# Changes to a minibinder against a Halomonas RimI-like enzyme

The target is the ribosomal protein S18 acetylase RimI-like enzyme from Halomonas.

Target sequence: MSQPQVGVWHASRAELARRGRLVRDLVREEQARQQGTLIQGINLEAYLDRILARDEFVLLEVEGRLCGFCAFYIHDLTLDSAFITLLLLAPEVRGCGLCRQVLAGVAEVARHRGFEYLTLWGRHDRVDTLRLYQRMGFRALASSDCGEVFMRMAIIERSPLAMTPVPAPAVS

Starting binder sequence: MNPEEQREFDSLARQFRERLERFKRNPSEGRLAKIADIAKEIQNFEIETGSDEAFRLFFEALRAIDDAIAALQ

Backbone model:
Amino acid sequence: MSQPQVGVWHASRAELARRGRLVRDLVREEQARQQGTLIQGINLEAYLDRILARDEFVLLEVEGRLCGFCAFYIHDLTLDSAFITLLLLAPEVRGCGLCRQVLAGVAEVARHRGFEYLTLWGRHDRVDTLRLYQRMGFRALASSDCGEVFMRMAIIERSPLAMTPVPAPAVS
Amino acid sequence: MNPEEQREFDSLARQFRERLERFKRNPSEGRLAKIADIAKEIQNFEIETGSDEAFRLFFEALRAIDDAIAALQ
Repeated sequence: MSQPQVGVWHASRAELARRGRLVRDLVREEQARQQGTLIQGINLEAYLDRILARDEFVLLEVEGRLCGFCAFYIHDLTLDSAFITLLLLAPEVRGCGLCRQVLAGVAEVARHRGFEYLTLWGRHDRVDTLRLYQRMGFRALASSDCGEVFMRMAIIERSPLAMTPVPAPAVS
Repeated sequence: MNPEEQREFDSLARQFRERLERFKRNPSEGRLAKIADIAKEIQNFEIETGSDEAFRLFFEALRAIDDAIAALQ
């Protein structure tokens, strides 16, 4: 049985730079699909400029097409936690376990650098997303008054998210 | 930063320090939530302005959240 080719890898700065437009398009398309509510309280292009400049990315490609990513912040080695800024999969690749593979990729980068947790902001109004994070092992630890939920997942030495290693694709 | 952005940053920094101090005096989930609130505001401000000062403050807030979670366990 043929299976789709799936690539999940931690992108270098050069690999990310070559894909900058594609990353922006994924976010713009989802922002439009959600009628402006994916990224709130800030100009979308300023947001994209900032995360592409300072975040690290695990990328998801399916059949050679960029279909998702996790942007995360792992700058301060004195913290126990890496911070996930945005986890996004295109609609056509949702529900296939690929979110787990992307998160496993982030967890492996964080574990290798000595981090013990992944953290993120969930939103109270995104019930299905919160349930997904909980199934992945995130626990809600604090709620903000503005409808955000701070969530944390322990990084286990062998990830329960079970990840098949995929070499980084060669691109130019 | 322009003067208006500097005033906003100073207000955010002051609020963060006050909420962190309140948490340290009497740790609670409610006071952790207040730290989480200001951390989100600082993050939005940092992203919008590109300020290195706000960037550093955001990481201080994340560290405070990690410490606060540990203190409540």

All structures and outcomes described here are model predictions, and none is an experimental measurement.

## Polar side chains of binder helix 3

The R56N mutant is built from the starting design, the first parent, whose Arg56 has no stable contact with the target. It is predicted to be neither stronger nor weaker. Asn56 makes no stable contact either, although binder Phe55 now packs against target His75 and binder Arg63 hydrogen-bonds to the backbone of target Thr78. The charge at position 56 seems to matter little, and the parent is kept.

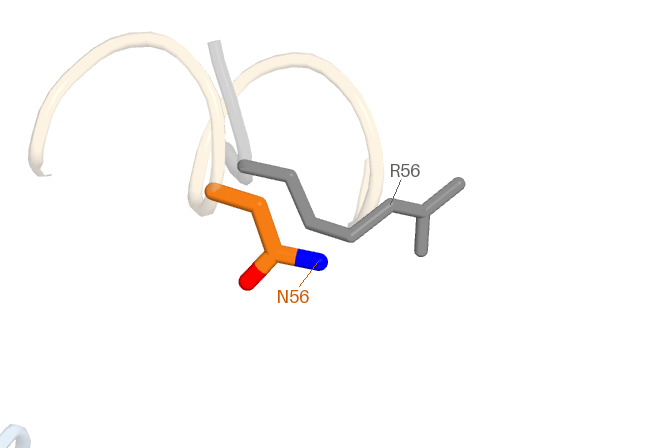
R56N, with no target residue near enough to draw; close-ups show the old side chain in gray, the new one in orange and target residues in blue. Throughout, dashed lines are the polar contacts of just the one model drawn; the discussion ignores those that don't recur across predictions.

D67E lengthens an acidic side chain in helix 3 that has no lasting contact with the target. In the model, the mutant performs like the parent. Glu67 also fails to engage the target, which probably explains the tie, and Asp67 stays.

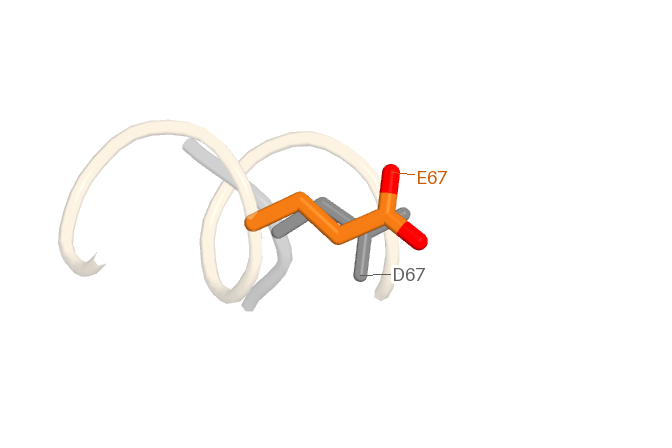
D67E, with no target residue close enough to be shown.

D66Q replaces the neighboring aspartate, which hydrogen-bonds to Ser81 in a target strand. The predictions suggest that this mutant may well bind more tightly than the parent. Gln66 keeps that bond and adds one to target Arg152, while binder Arg63 gains a bond to the target's Thr78 backbone. The extra length of glutamine probably lets its amide span both partners. This mutant becomes the parent.

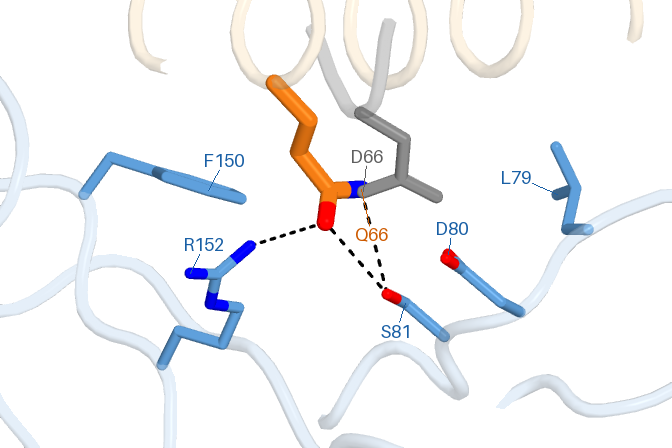
D66Q with target Leu79, Asp80, Ser81, Phe150 and Arg152.

## Binder helix 2 and the target's Asp145 loop

D37M removes an aspartate that hydrogen-bonds to target Ser144 and to the backbone of Asp145 and Cys146, despite lying near the like charge of Asp145. With this change, predicted binding goes down. Met37 rests against all three residues but forms none of the hydrogen bonds, and binder Ala36 loses contact with target Ser144. Those bonds appear to be worth more than relief from charge repulsion, so Asp37 is retained.

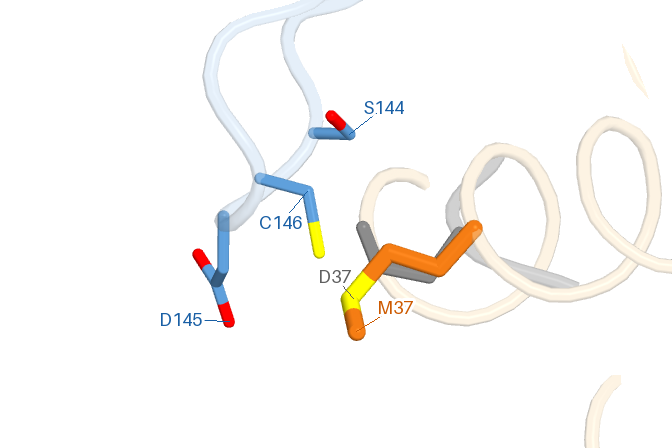
D37M with target Ser144, Asp145 and Cys146.

K34R exchanges a lysine that forms a salt bridge with target Asp145. Bearing this change, the binder is expected to bind with unchanged strength. Arg34 keeps the positive charge but has no persistent contact, suggesting that the bridge contributes little. The parent is unchanged.

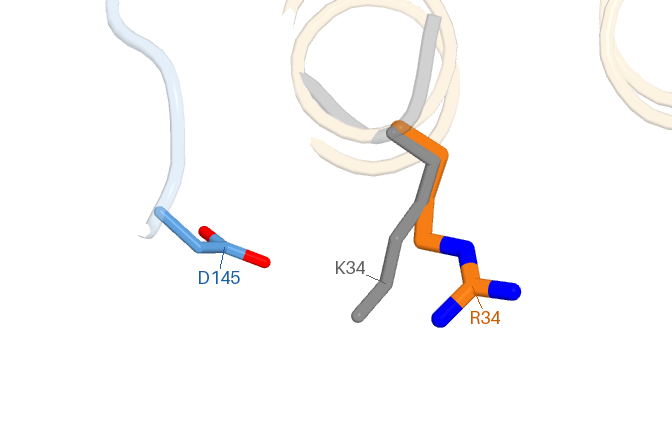
K34R with target Asp145.

## Binder helix 3 and the target's aromatic residues

The F59P mutant alters a phenylalanine that packs against target Tyr73, Leu79 and Phe83. It is computed to be a weaker binder than the parent. Pro59 touches target Tyr73 and Asp76 but misses Leu79 and Phe83, although binder Ile69 gains contact with target Phe150. Proline offers less hydrophobic surface and lacks the backbone NH that a helix needs, and either could explain the loss. Phe59 stays.

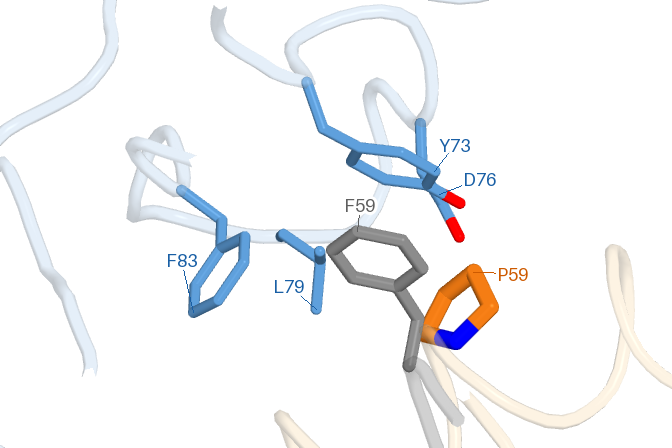
F59P with target Tyr73, Asp76, Leu79 and Phe83.

L62Q changes a leucine lying against target Phe83 and Phe150. In the prediction, the mutant underperforms the parent. Gln62 touches the same rings, and binder Phe58 gains contact with target Tyr73, but binder Lys40 and Gln43 lose their packing and hydrogen bond, respectively, with target Trp121. Burying an amide against nonpolar rings without a hydrogen-bond partner is probably costly. Leu62 is kept.

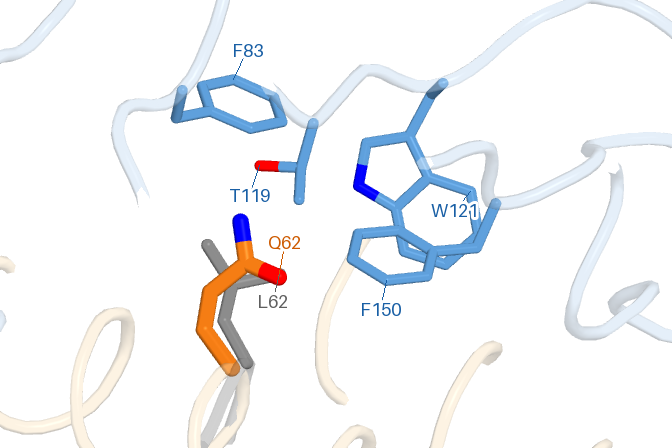
L62Q with target Phe83, Thr119, Trp121 and Phe150.

## The target's Arg50 helix and Thr78 loop

E46F replaces a glutamate in helix 2 that forms salt bridges with target Arg50 and Arg54. According to the model, this mutant may well bind far more tightly than the parent. Phe46 packs against both arginines, and the backbones of binder Phe46 and Ile47 now hydrogen-bond to Arg50. Farther away, binder Ile69 gains contact with target Phe150, while binder Leu62 loses it and binder Asp37 stops packing on target Ser144.

An aromatic ring can lie along an arginine's aliphatic stem and flat charged tip. Such packing, together with the backbone bonds, plausibly outweighs salt bridges that must compete with water. The D66Q/E46F design becomes the parent.

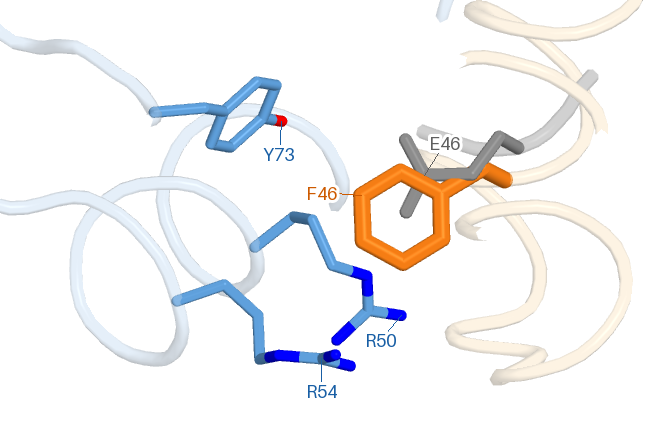
E46F with target Arg50, Arg54 and Tyr73.

R63L removes an arginine in helix 3 that hydrogen-bonds to target Thr78, including its backbone, and packs against Thr78 and Leu79. Once it is applied, predicted binding falls sharply. Leu63 touches only Leu79. The bond from binder Phe46 to target Arg50 also disappears, as does the contact of binder Phe59 with target Asp76. This loop seems to need a long hydrogen-bond donor, so Arg63 remains.

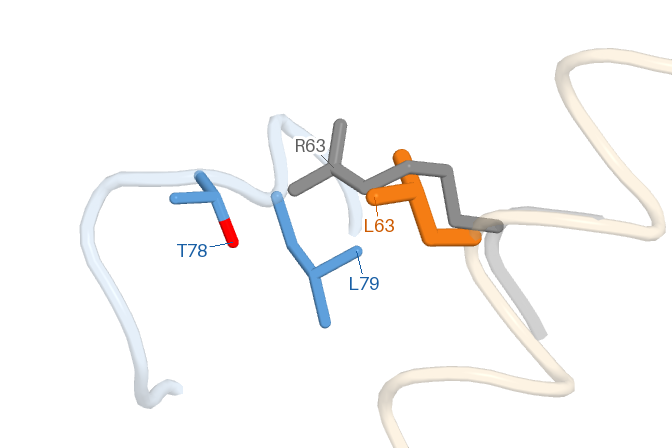
R63L with target Thr78 and Leu79.

D52W replaces an aspartate in helix 3 that forms a salt bridge with target Arg54. Carrying this change, the binder is predicted to bind much less strongly. Trp52 packs against target His75 instead, and binder Leu62 regains target Phe150. However, binder Phe46 loses both its packing and its bond with target Arg50, and binder Asp37 loses its bond to target Cys146. Asp52 may hold Arg54 in place beside Phe46, or the bulky indole may shift the binder. The change is dropped.

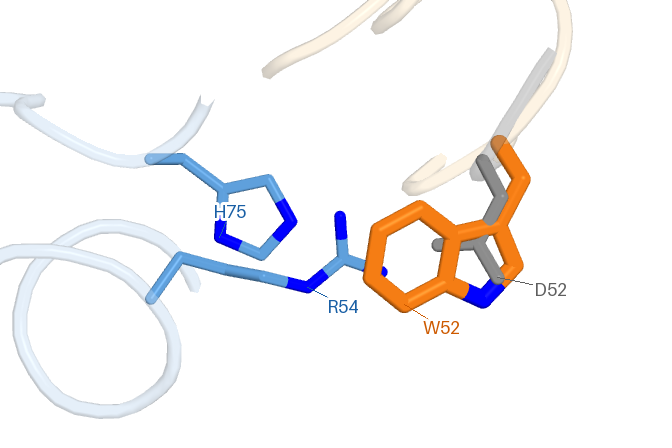
D52W with target Arg54 and His75.

The F46Y mutant adds a hydroxyl to the ring that packs against target Arg50 and Arg54. In the model it is weaker than the parent. Tyr46 still touches both arginines, but its backbone bond to Arg50 is gone, and binder Phe59 and Ile65 lose contact with target Asp76 and Trp121, respectively. Accommodating the hydroxyl may displace the residue enough to break that bond. Phe46 is retained.

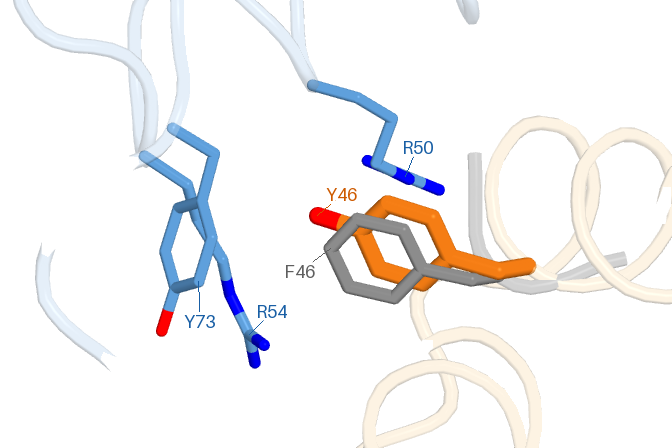
F46Y with target Arg50, Arg54 and Tyr73.

## The target's Trp121 surface and Arg50 helix

L62Q is now made in the D66Q/E46F parent, where Leu62 packs against target Phe83. The mutant is computed to underperform the parent by a wide margin. Gln62 only grazes target Phe83, Trp121 and Phe150, and binder Phe46 loses its bond to target Arg50. Losses in both backgrounds suggest that this position needs a nonpolar side chain, and Leu62 stays.

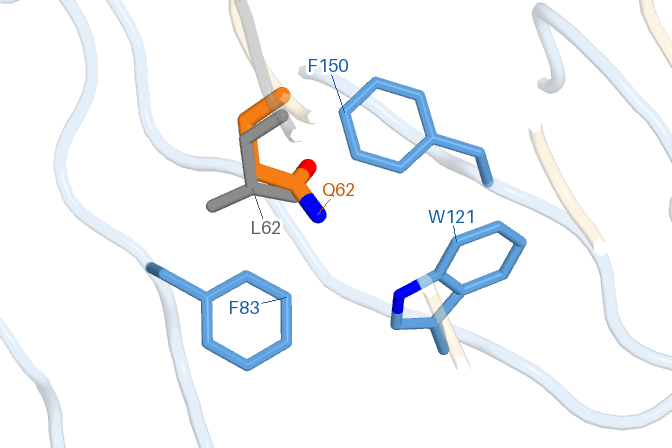
L62Q with target Phe83, Trp121 and Phe150.

A33L enlarges an alanine in helix 2 that touches target Ser144. The model indicates that this mutant may well bind far less tightly than the parent. Leu33 reaches target Ser143 as well as Ser144, but binder Ala36 loses contact with Ser144, and the bonds from binder Asp37 to target Cys146 and from binder Phe46 to target Arg50 are lost. The larger side chain probably wedges helix 2 away from the target, so Ala33 is kept.

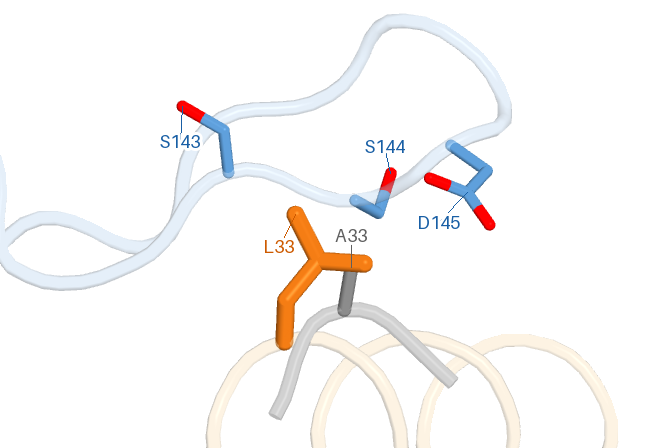
A33L with target Ser143, Ser144 and Asp145.

F46W puts an indole in place of the phenyl ring that lies against target Arg50 and Arg54. With this change, binding is expected to drop steeply. Trp46 packs only against Arg50 and lacks the backbone bond, while binder Phe59 loses target Asp76. As with tyrosine, aromatic character alone is not enough, and the site appears to fit the smaller, unsubstituted ring. The parent is unchanged.

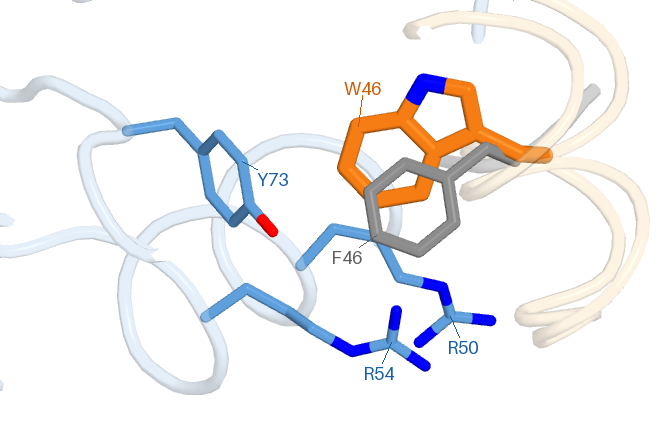
F46W with target Arg50, Arg54 and Tyr73.

K40W replaces a lysine in helix 2 that packs against target Trp121. Bearing this change, the binder has about the same predicted affinity. Trp40 contacts target Trp121 and Glu148, and binder Asp37 packs on target Ser144, while binder Ile65 loses Trp121. The gains and the loss may offset each other, and Lys40 stays.

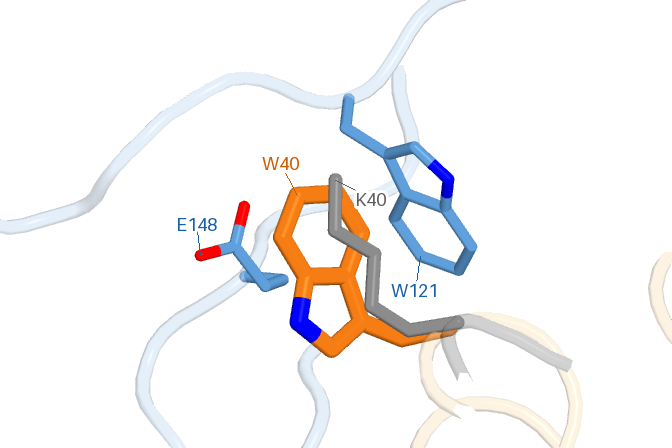
K40W with target Trp121 and Glu148.

The A36L mutant enlarges an alanine in helix 2 that touches target Trp121 and Ser144. It is predicted to be a stronger binder than the parent. Leu36 keeps both contacts and adds target Ala142 and Ser143, probably filling space that alanine leaves empty. Helix 3 also readjusts: binder Arg56 meets target Leu77, binder Phe59 trades target Asp76 and Leu79 for Thr78, and binder Arg63 keeps only its backbone bond of those to Thr78. The change is carried forward.

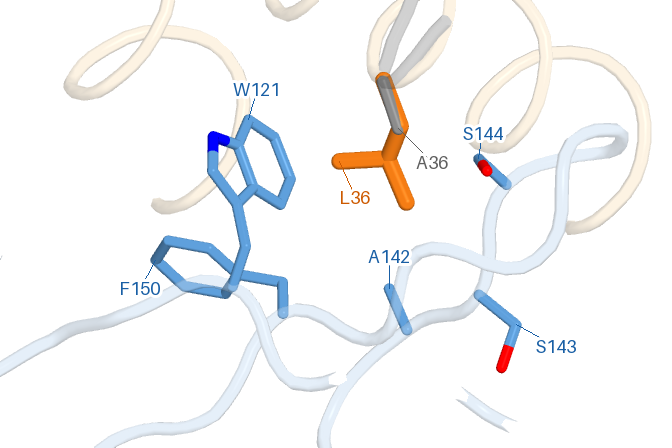
A36L with target Trp121, Ala142, Ser143, Ser144 and Phe150.

## The interface as a whole

The best design overall is A36L/E46F/D66Q. It is predicted to bind far better than the starting design, and its interface is modelled with confidence.

Final binder sequence: MNPEEQREFDSLARQFRERLERFKRNPSEGRLAKILDIAKEIQNFFIETGSDEAFRLFFEALRAIQDAIAALQ

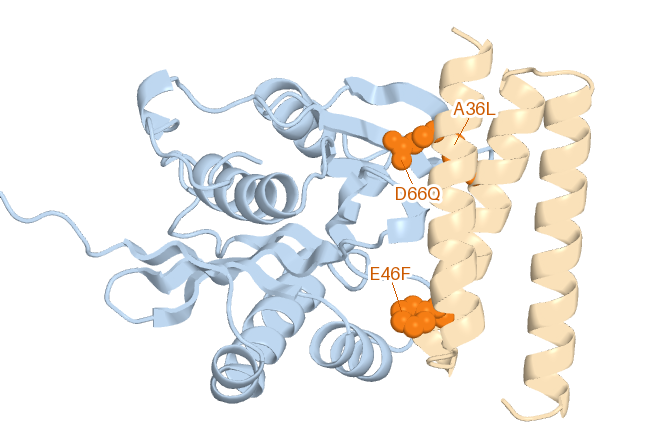
The final complex, with the target in pale blue, the binder in pale orange and the side chains that differ from the start as orange spheres.

The predictions favor closely fitted nonpolar side chains at binder positions 36, 46, 59 and 62. Leu36 fills in beside target Trp121, Phe46 lies against target Arg50 and Arg54, Phe59 packs on target Tyr73, and Leu62 covers target Phe83.

Around these, the model prefers polar residues with specific partners: binder Asp37 for target Ser144 and the loop after it, binder Asp52 for target Arg54, binder Arg63 for target Thr78, and binder Gln66 for target Ser81 and Arg152. Binder positions 34, 40, 56 and 67 tolerate the single changes tried, without a predicted gain.

The predictions argue against leucine at binder position 33, rings larger than phenylalanine at 46, proline at 59, glutamine at 62, and hydrophobic replacements for the polar residues at 37, 52 and 63.